The target was small, acid-soluble spore protein I from Paenibacillaceae, or possibly one domain of it.

Target sequence: MNITLREAIIQRVTDKNDDELTGIIEDSVGGAEQVLPGLGVLFEIIWQHSEKSAQSQMVTALKEHLA

The binder was an antibody Fv, numbered here sequentially along each chain.

Starting heavy and light chains: VH: QVQLVQSGAEVKKPGSSVKVSCKASGGIIKQYRISWVRQAPGQGLEWMGWIKAALGKTNYAQKFQGRVIITADESSNTAYMELNSLKSEDTAVYYCAKLNRRLLDVDPSAVDYGLDIWGQGTMVTVSS VL: DIVLTQTPLSLPVSLGDQASISCRSSQSLLLSDGDSDLHWYLQKPGQSPKLLIYKASNRFSGVPDRFSGSGSGTDFTLKISRVEAEDLGVYFCSQDLPYKPLTFGAGTKLELK

Backbone model:
């Protein structure tokens, strides 16, 4: 199988409903380091399809918890 | 292979506390969600809560909220469950068990199981 | 919380019999991908529970093929095609749906007649 990480992660989550997607994210947060790239793929999709105001709110939240 | 080894049996008085340990070998506790499940004599299994050891994030069953504290120590590769204000109905075998959620794993063969590895259990007897 | 109802609570058998254990969920355990988040455990006398079947029908590593799971949504069955002495003990079904407290059935004791 010659698919990229993005393609593999997208395929695994494509049929999930909102509750299932939320659960996958929650299950992965604080989990094994091997799941962090998959969280990154999901964040990339969310970022790319969010309005600028939502992007700004996400950056604000990130900055407030880095220190 | 991953193993979870628990501390030995304890006899406690009502009103006291107990702290049960669960040491991982063949794996890294930080990578797991550790659930605690108890079984009163002759009864079924009752989930108490879990910890995601990497961040110390916990979730407790409502029945035990306020009495249970679940922690993990990376340096000793050990999870702990402390149950306070013990009552006679807390007499049970206490198990730790691991869950590993890998749907977002880079490994395409990673599979989400139920609780795939269980500790041997720790008998806690609460009597006056 | 999701209630899992197992039947029967006690199942006396002779060695070599086929055994069938039912688990019914108060809510659907069906995921959007068609899997169901139901698992089966065996607790042998004096031992901790061990995983047998995950996601309704998949045998865990090292589990003999005489064990099979079936069902979807709310109704699930565990079958043992030819009971052996090592199969005696208490069988639990369990669910672990996202965002739900983990719950177990009351157990089915498989015992000799």
């Amino acid at each position: 199988m010659n698919i990229t990480l993005r393609e593999a992660i997208i395929q695994r989550v494509t049929d999930k409903n909102d509750d299932e997607l939320t659960g996958i994210i929650e299950d992965s947060v604080g989990g094994a380091e091997q799941v962090l790239p998959g969280l990154g793929v999901l964040f990339e999709i969310i970022w790319q399809h969010s309005e600028k105001s939502a992007q700004s709110q996400m950056v604000t939240a990130l900055k407030e918890h880095l220190a | 292979q991953v193993q979870l080894v628990q501390s030995g049996a304890e006899v406690k008085k009502p009103g006291s506390s107990v702290k049960v340990s669960c040491k991982a070998s063949g794996g890294i506790i930080k990578q797991y969600r550790i659930s605690w499940v108890r079984q009163a004599p002759g009864q079924g299994l009752e989930w108490m809560g879990w910890i995601k050891a990497a961040l110390g994030k916990t979730n407790y069953a409502q029945k035990f909220q306020g009495r249970v504290i679940i922690t993990a120590d990376e340096s000793s590769n050990t999870a702990y469950m402390e149950l306070n204000s013990l009552k006679s109905e807390d007499t049970a075998v206490y198990y730790c068990a691991k869950l590993n959620r890998r749907l977002l794993d880079v490994d395409p063969s990673a599979v989400d199981y139920g609780l795939d590895i269980w500790g041997q259990g720790t008998m806690v007897t609460v009597s006056s | 919380d999701i209630v899992l109802t197992q039947t029967p609570l006690s199942l006396p058998v002779s060695l070599g019999d086929q055994a069938s254990i039912s688990c019914r969920s108060s809510q659907s355990l069906l995921l959007s991908d068609g899997d169901s988040d139901l698992h089966w455990y065996l607790q042998k006398p004096g031992q901790s529970p061990k995983l047998l079947i995950y996601k309704a029908s998949n045998r865990f590593s090292g589990v003999p093929d005489r064990f099979s799971g079936s069902g979807s949504g709310t109704d699930f069955t565990l079958k043992i095609s030819r009971v052996e002495a090592e199969d005696l003990g208490v069988y639990f079904c369990s669910q672990d749906l996202p965002y739900k407290p983990l719950t177990f059935g009351a157990g089915t004791k498989l015992e000799l007649k």

The site combined hydrophobic helical residues of the target, including Ile9, Ile24, Leu39 and Leu42, with charged ones such as Arg12, Glu20, Glu26 and Asp27, and with loops around Lys16 and Gly30. All structures and binding effects described here were computed, not measured. Each step tested one mutation against the parent, the best design up to that point.

## Step 1: Light Leu31 to Asp

Light Leu31, in CDR-L1, packed against the target's Glu20. Changing it to Asp left predicted binding about the same. Asp made no steady contact, which suggested that the leucine's packing had contributed little. The parent was kept.

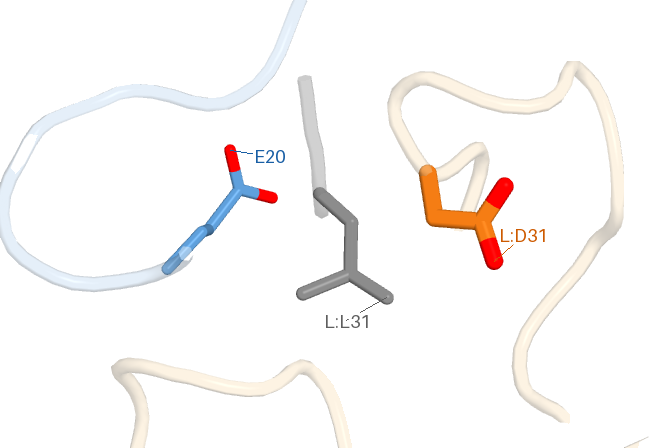
Light Leu31 to Asp beside target Glu20, with the old side chain in gray, the new one in orange and target residues in blue. The close-ups each come from a single predicted structure, whose polar contacts are dashed; some don't hold up in repeat predictions, and the text doesn't count them.

## Step 2: Heavy Asp105 to Phe

In CDR-H3, heavy Asp105 packed against target Gln34 and formed a backbone hydrogen bond to Arg12. With Phe in its place, predicted binding was weaker, and the mutation was dropped. The variant could not be placed reliably on the target, so any explanation is tentative, but a bulky ring may have suited these polar neighbors poorly.

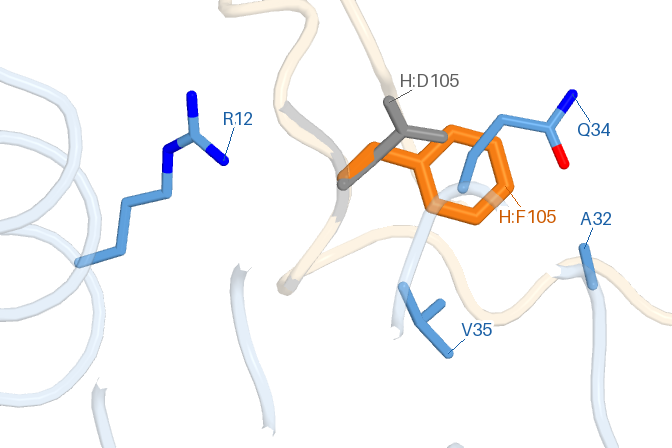
Heavy Asp105 to Phe, with target Arg12, Ala32, Gln34 and Val35.

## Step 3: Light Ser32 to Thr

Light Ser32 hydrogen-bonded to target Glu20 through both side chain and backbone. Thr gave essentially unchanged predicted binding and was not adopted. It preserved those bonds, as its hydroxyl would allow, while touching Asn17 and bonding to the backbone of Asp15. The additions apparently counted for little.

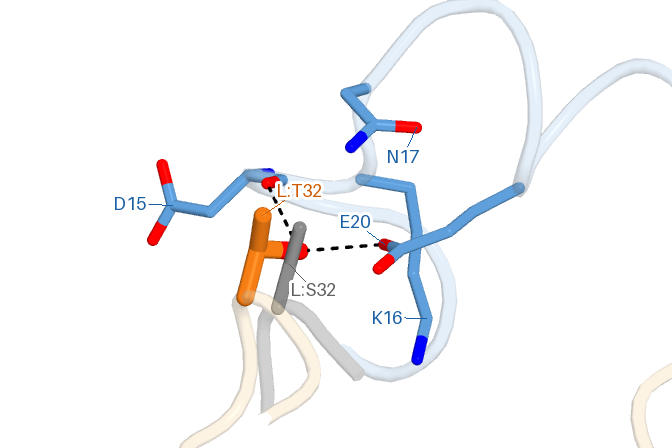
Light Ser32 to Thr, with target Asp15, Lys16, Asn17 and Glu20.

## Step 4: Heavy Arg102 to Gln

Heavy Arg102, in CDR-H3, only grazed target Ala32, Gln34 and Val35. Its mutation to Gln made predicted binding stronger, and the variant became the parent. Gln had no steady contact of its own, and small gains and losses elsewhere offered no clear explanation. Removing an unpaired positive charge from a loop near the target's Arg12 may have helped.

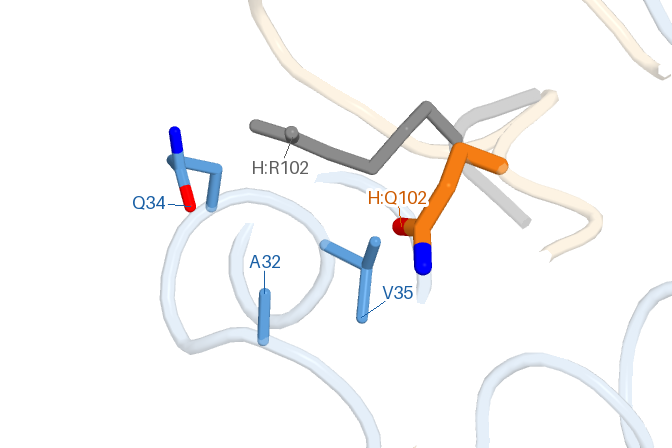
Heavy Arg102 to Gln, with target Ala32, Gln34 and Val35.

## Step 5: Heavy Lys52 to Asn

In the current parent, heavy Lys52 of CDR-H2 formed salt bridges with target Glu26 and Asp27. Predicted binding was much weaker with Asn, so Lys stayed. Asn managed only a hydrogen bond to the Glu26 backbone. Shorter and uncharged, it was probably a poor partner for this acidic patch.

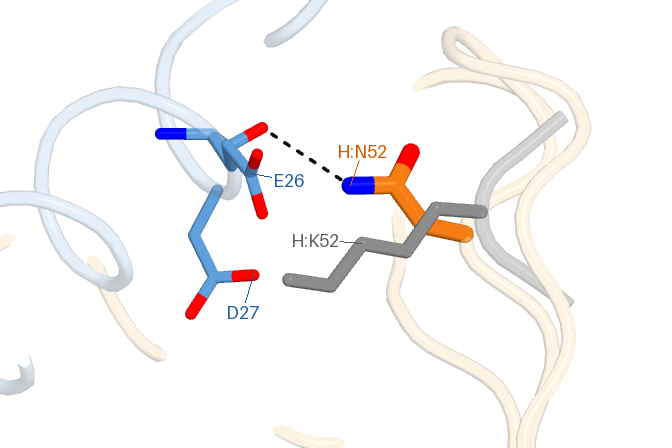
Heavy Lys52 to Asn, with target Glu26 and Asp27.

## Step 6: Heavy Lys52 to Thr

The same lysine, paired with Glu26 and Asp27, was next changed to Thr. This too made predicted binding far weaker and was discarded. No dependable bound arrangement emerged, but the two substitutions together suggested a need for lysine's reach, its charge or both.

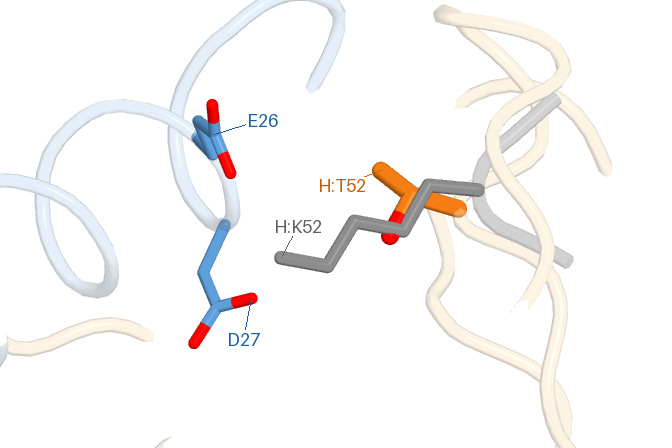
Heavy Lys52 to Thr, with target Glu26 and Asp27.

## Step 7: Light Ser32 to His

Light Ser32, still bonded to target Glu20 and now also touching Lys16, was mutated to His. The result was weaker predicted binding, and Ser was retained. His lay against Asp15 and Asn17 and hydrogen-bonded to the latter, but lost Glu20. Since Thr had been tolerated, a small hydroxyl side chain seemed the better fit for that carboxylate.

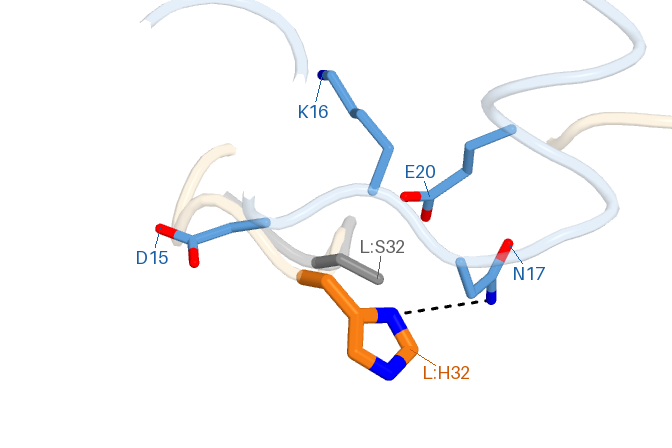
Light Ser32 to His, with target Asp15, Lys16, Asn17 and Glu20.

## Step 8: Heavy Leu103 to Thr

Heavy Leu103, in CDR-H3, rested on target Ile24 and made a backbone hydrogen bond to Arg12. Replacing it with Thr made predicted binding much stronger, giving a new parent. Thr kept the bond but packed against Asp27 and Ser28 instead. Heavy Gln102 gained a hydrogen bond to target Lys16, and heavy Lys52 gained bonds to the backbone of Glu26 and Asp27. The smaller, more polar residue probably let the loop settle more favorably.

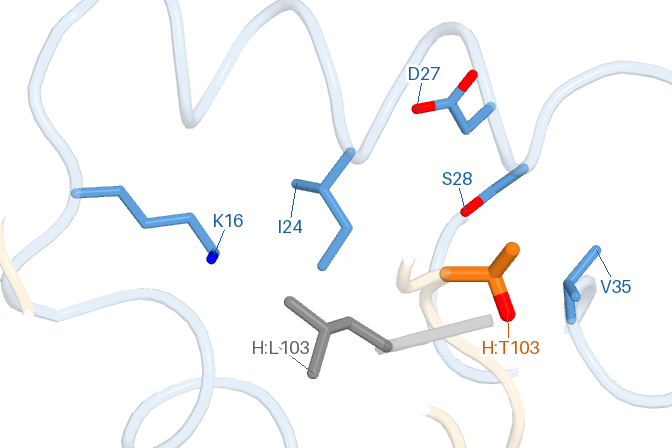
Heavy Leu103 to Thr, with target Lys16, Ile24, Asp27, Ser28 and Val35.

## Step 9: Light Tyr99 to Ala

Light Tyr99 of CDR-L3 lay along target Asp19, Thr22 and Gly23 and hydrogen-bonded to Glu26. Cutting it back to Ala scarcely altered predicted binding, and the parent stood. Only the Asp19 contact survived, implying that the ring added little despite its broad footprint.

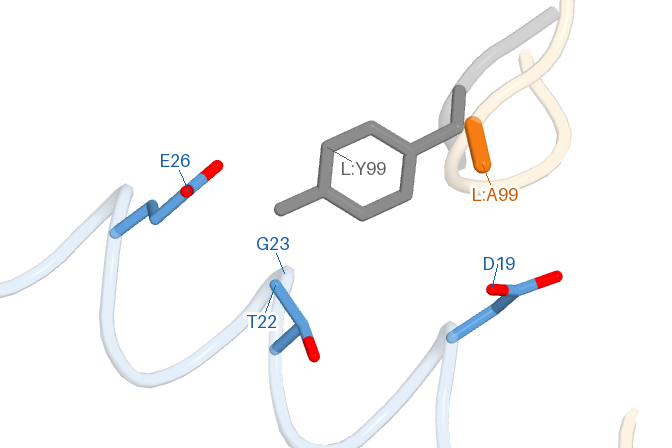
Light Tyr99 to Ala, with target Asp19, Thr22, Gly23 and Glu26.

## Step 10: Heavy Pro108 to Asp

Heavy Pro108, further along CDR-H3, just brushed target Arg12. Predicted binding held level with Asp, which was not carried forward. The new carboxylate remained at the fringe of Arg12 without forming a salt bridge, so it probably had little to offer there.

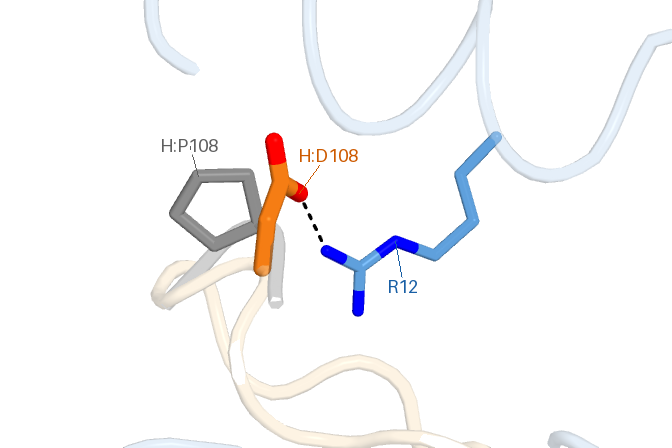
Heavy Pro108 to Asp, with target Arg12.

## Step 11: Heavy Val111 to Asp

Heavy Val111, also in CDR-H3, had no lasting contact with the target. Mutation to Asp yielded stronger predicted binding, and this design became the parent. Asp made no steady contact either, and heavy Lys52 lost its bond to the Glu26 backbone, so the contacts did not explain the gain. An effect on loop shape or overall charge was possible.

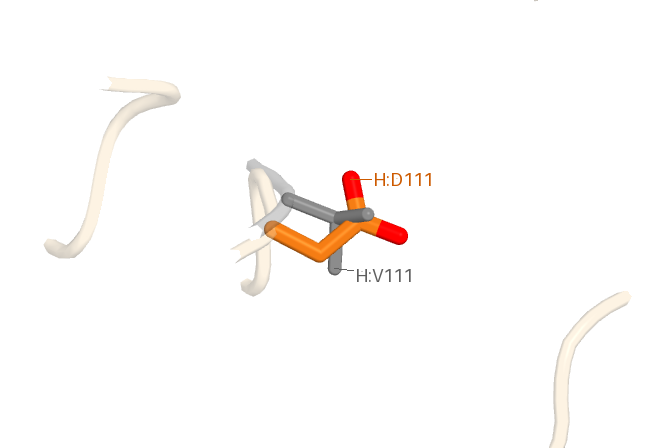
Heavy Val111 to Asp, with no target residue near enough to be drawn.

## Step 12: Heavy Gln31 to Tyr

In CDR-H1, heavy Gln31 packed against the target loop at Gly31 and Ala32. Tyr made predicted binding weaker and was set aside. It touched the same residues, leaving the cause unclear, although a rigid ring may have adapted less well to the loop than a flexible amide side chain.

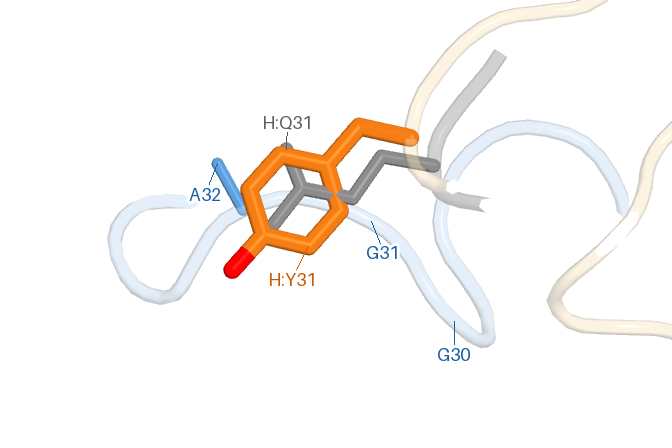
Heavy Gln31 to Tyr, with target Gly30, Gly31 and Ala32.

## Step 13: Heavy Leu104 to Trp

Heavy Leu104 sat among target Ile24, Ser28, Gly38, Leu39 and Leu42, with a backbone hydrogen bond to Ser28. When it became Trp, predicted binding was far weaker, so Leu remained. Trp still touched Ile24 and Gly38 but shifted toward Ile9, Arg12, Val13 and Val35, losing Ser28, Leu39 and Leu42. Heavy Arg33 lost its salt bridge to target Asp27, and new bridges from heavy Lys52 and Asp105 did not compensate. The indole was probably too large for the leucine's pocket.

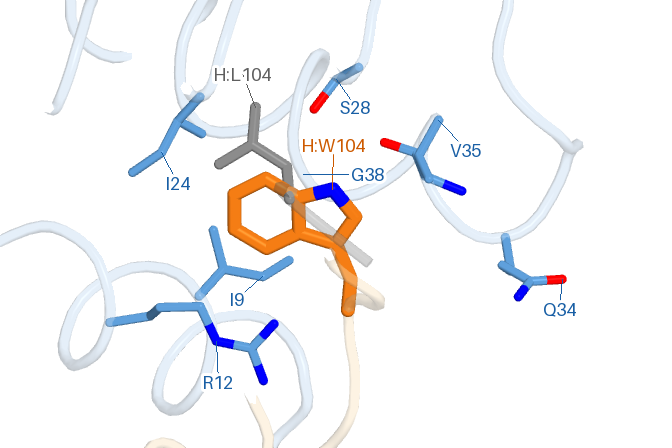
Heavy Leu104 to Trp, with the old binder laid onto the new pose, near target Ile9, Arg12, Ile24, Ser28, Val35 and Gly38.

## Step 14: Heavy Ala110 to Asp

Heavy Ala110 of CDR-H3 made only glancing contact with target Arg12. With Asp there, predicted binding showed no clear change, and the parent was kept. Asp did form a salt bridge with Arg12, and heavy Asp107 gained a backbone hydrogen bond to it. The cost of stripping water from the charges may have offset the pairing.

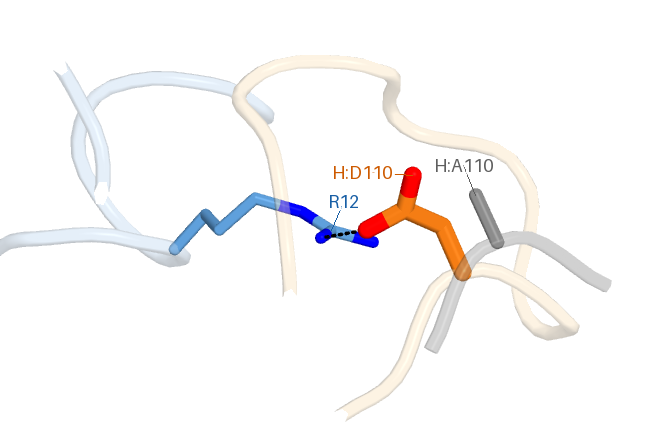
Heavy Ala110 to Asp, with target Arg12.

## Step 15: Heavy Leu104 to Gln

Heavy Leu104, in its pocket beside target Ile24, Leu39 and Leu42, was mutated to Gln. Much weaker predicted binding followed, and the variant was rejected. Its position on the target was too uncertain to assign contacts. Gln is close to Leu in size but polar, so together with Trp it suggested that the pocket required both a nonpolar surface and a suitable shape.

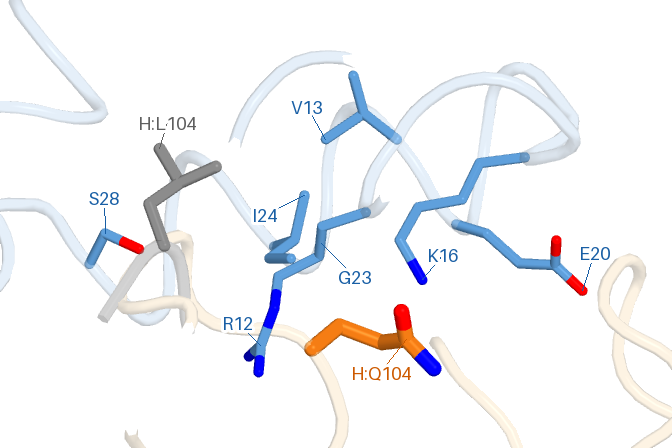
Heavy Leu104 to Gln, with the variant laid onto the parent's pose, near target Arg12, Val13, Ile24 and Ser28.

## The resulting design

The best design, from step 11, carried three heavy-chain mutations: Arg102 to Gln, Leu103 to Thr and Val111 to Asp. Its predicted binding was much stronger than that of the starting Fv, and its interface was modelled with confidence.

Final heavy and light chains: VH: QVQLVQSGAEVKKPGSSVKVSCKASGGIIKQYRISWVRQAPGQGLEWMGWIKAALGKTNYAQKFQGRVIITADESSNTAYMELNSLKSEDTAVYYCAKLNRQTLDVDPSADDYGLDIWGQGTMVTVSS VL: DIVLTQTPLSLPVSLGDQASISCRSSQSLLLSDGDSDLHWYLQKPGQSPKLLIYKASNRFSGVPDRFSGSGSGTDFTLKISRVEAEDLGVYFCSQDLPYKPLTFGAGTKLELK

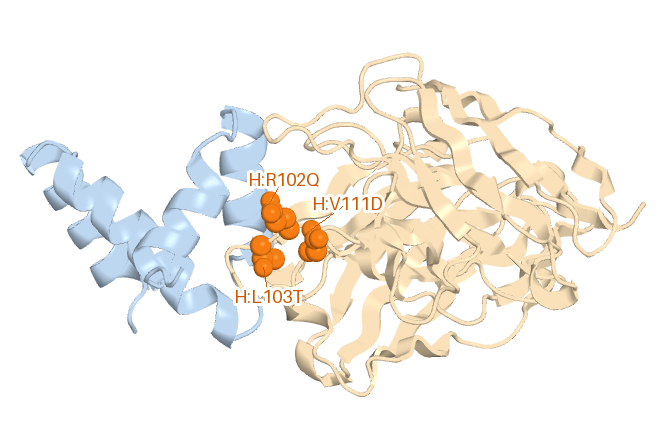
The whole final complex, with the target in pale blue, the binder in pale orange and side chains that differ from the start as orange spheres.

## What the target wanted

The predictions favored a medium-sized aliphatic side chain, Leu, at heavy 104, filling the pocket formed by target Ile24, Gly38, Leu39 and Leu42. Around it they favored neutral Gln at heavy 102, small polar Thr at 103 and Asp at 105, with Asp also preferred at 111 despite its lack of steady contact.

By the target's acidic Glu26 and Asp27, they favored long, positive Lys at heavy 52, although in the final model it bonded to the Val29 backbone while the untested heavy Arg33 and Lys57 supplied the salt bridges. Target Glu20 was best served by Ser or Thr at light 32.

The choices to avoid, by these predictions, were a bulky or polar residue at heavy 104, a short neutral one at heavy 52, and the rings tried at heavy 31, heavy 105 and light 32. Light 31 and 99 tolerated substitution, and extra acids near target Arg12, at heavy 108 or 110, brought no predicted benefit.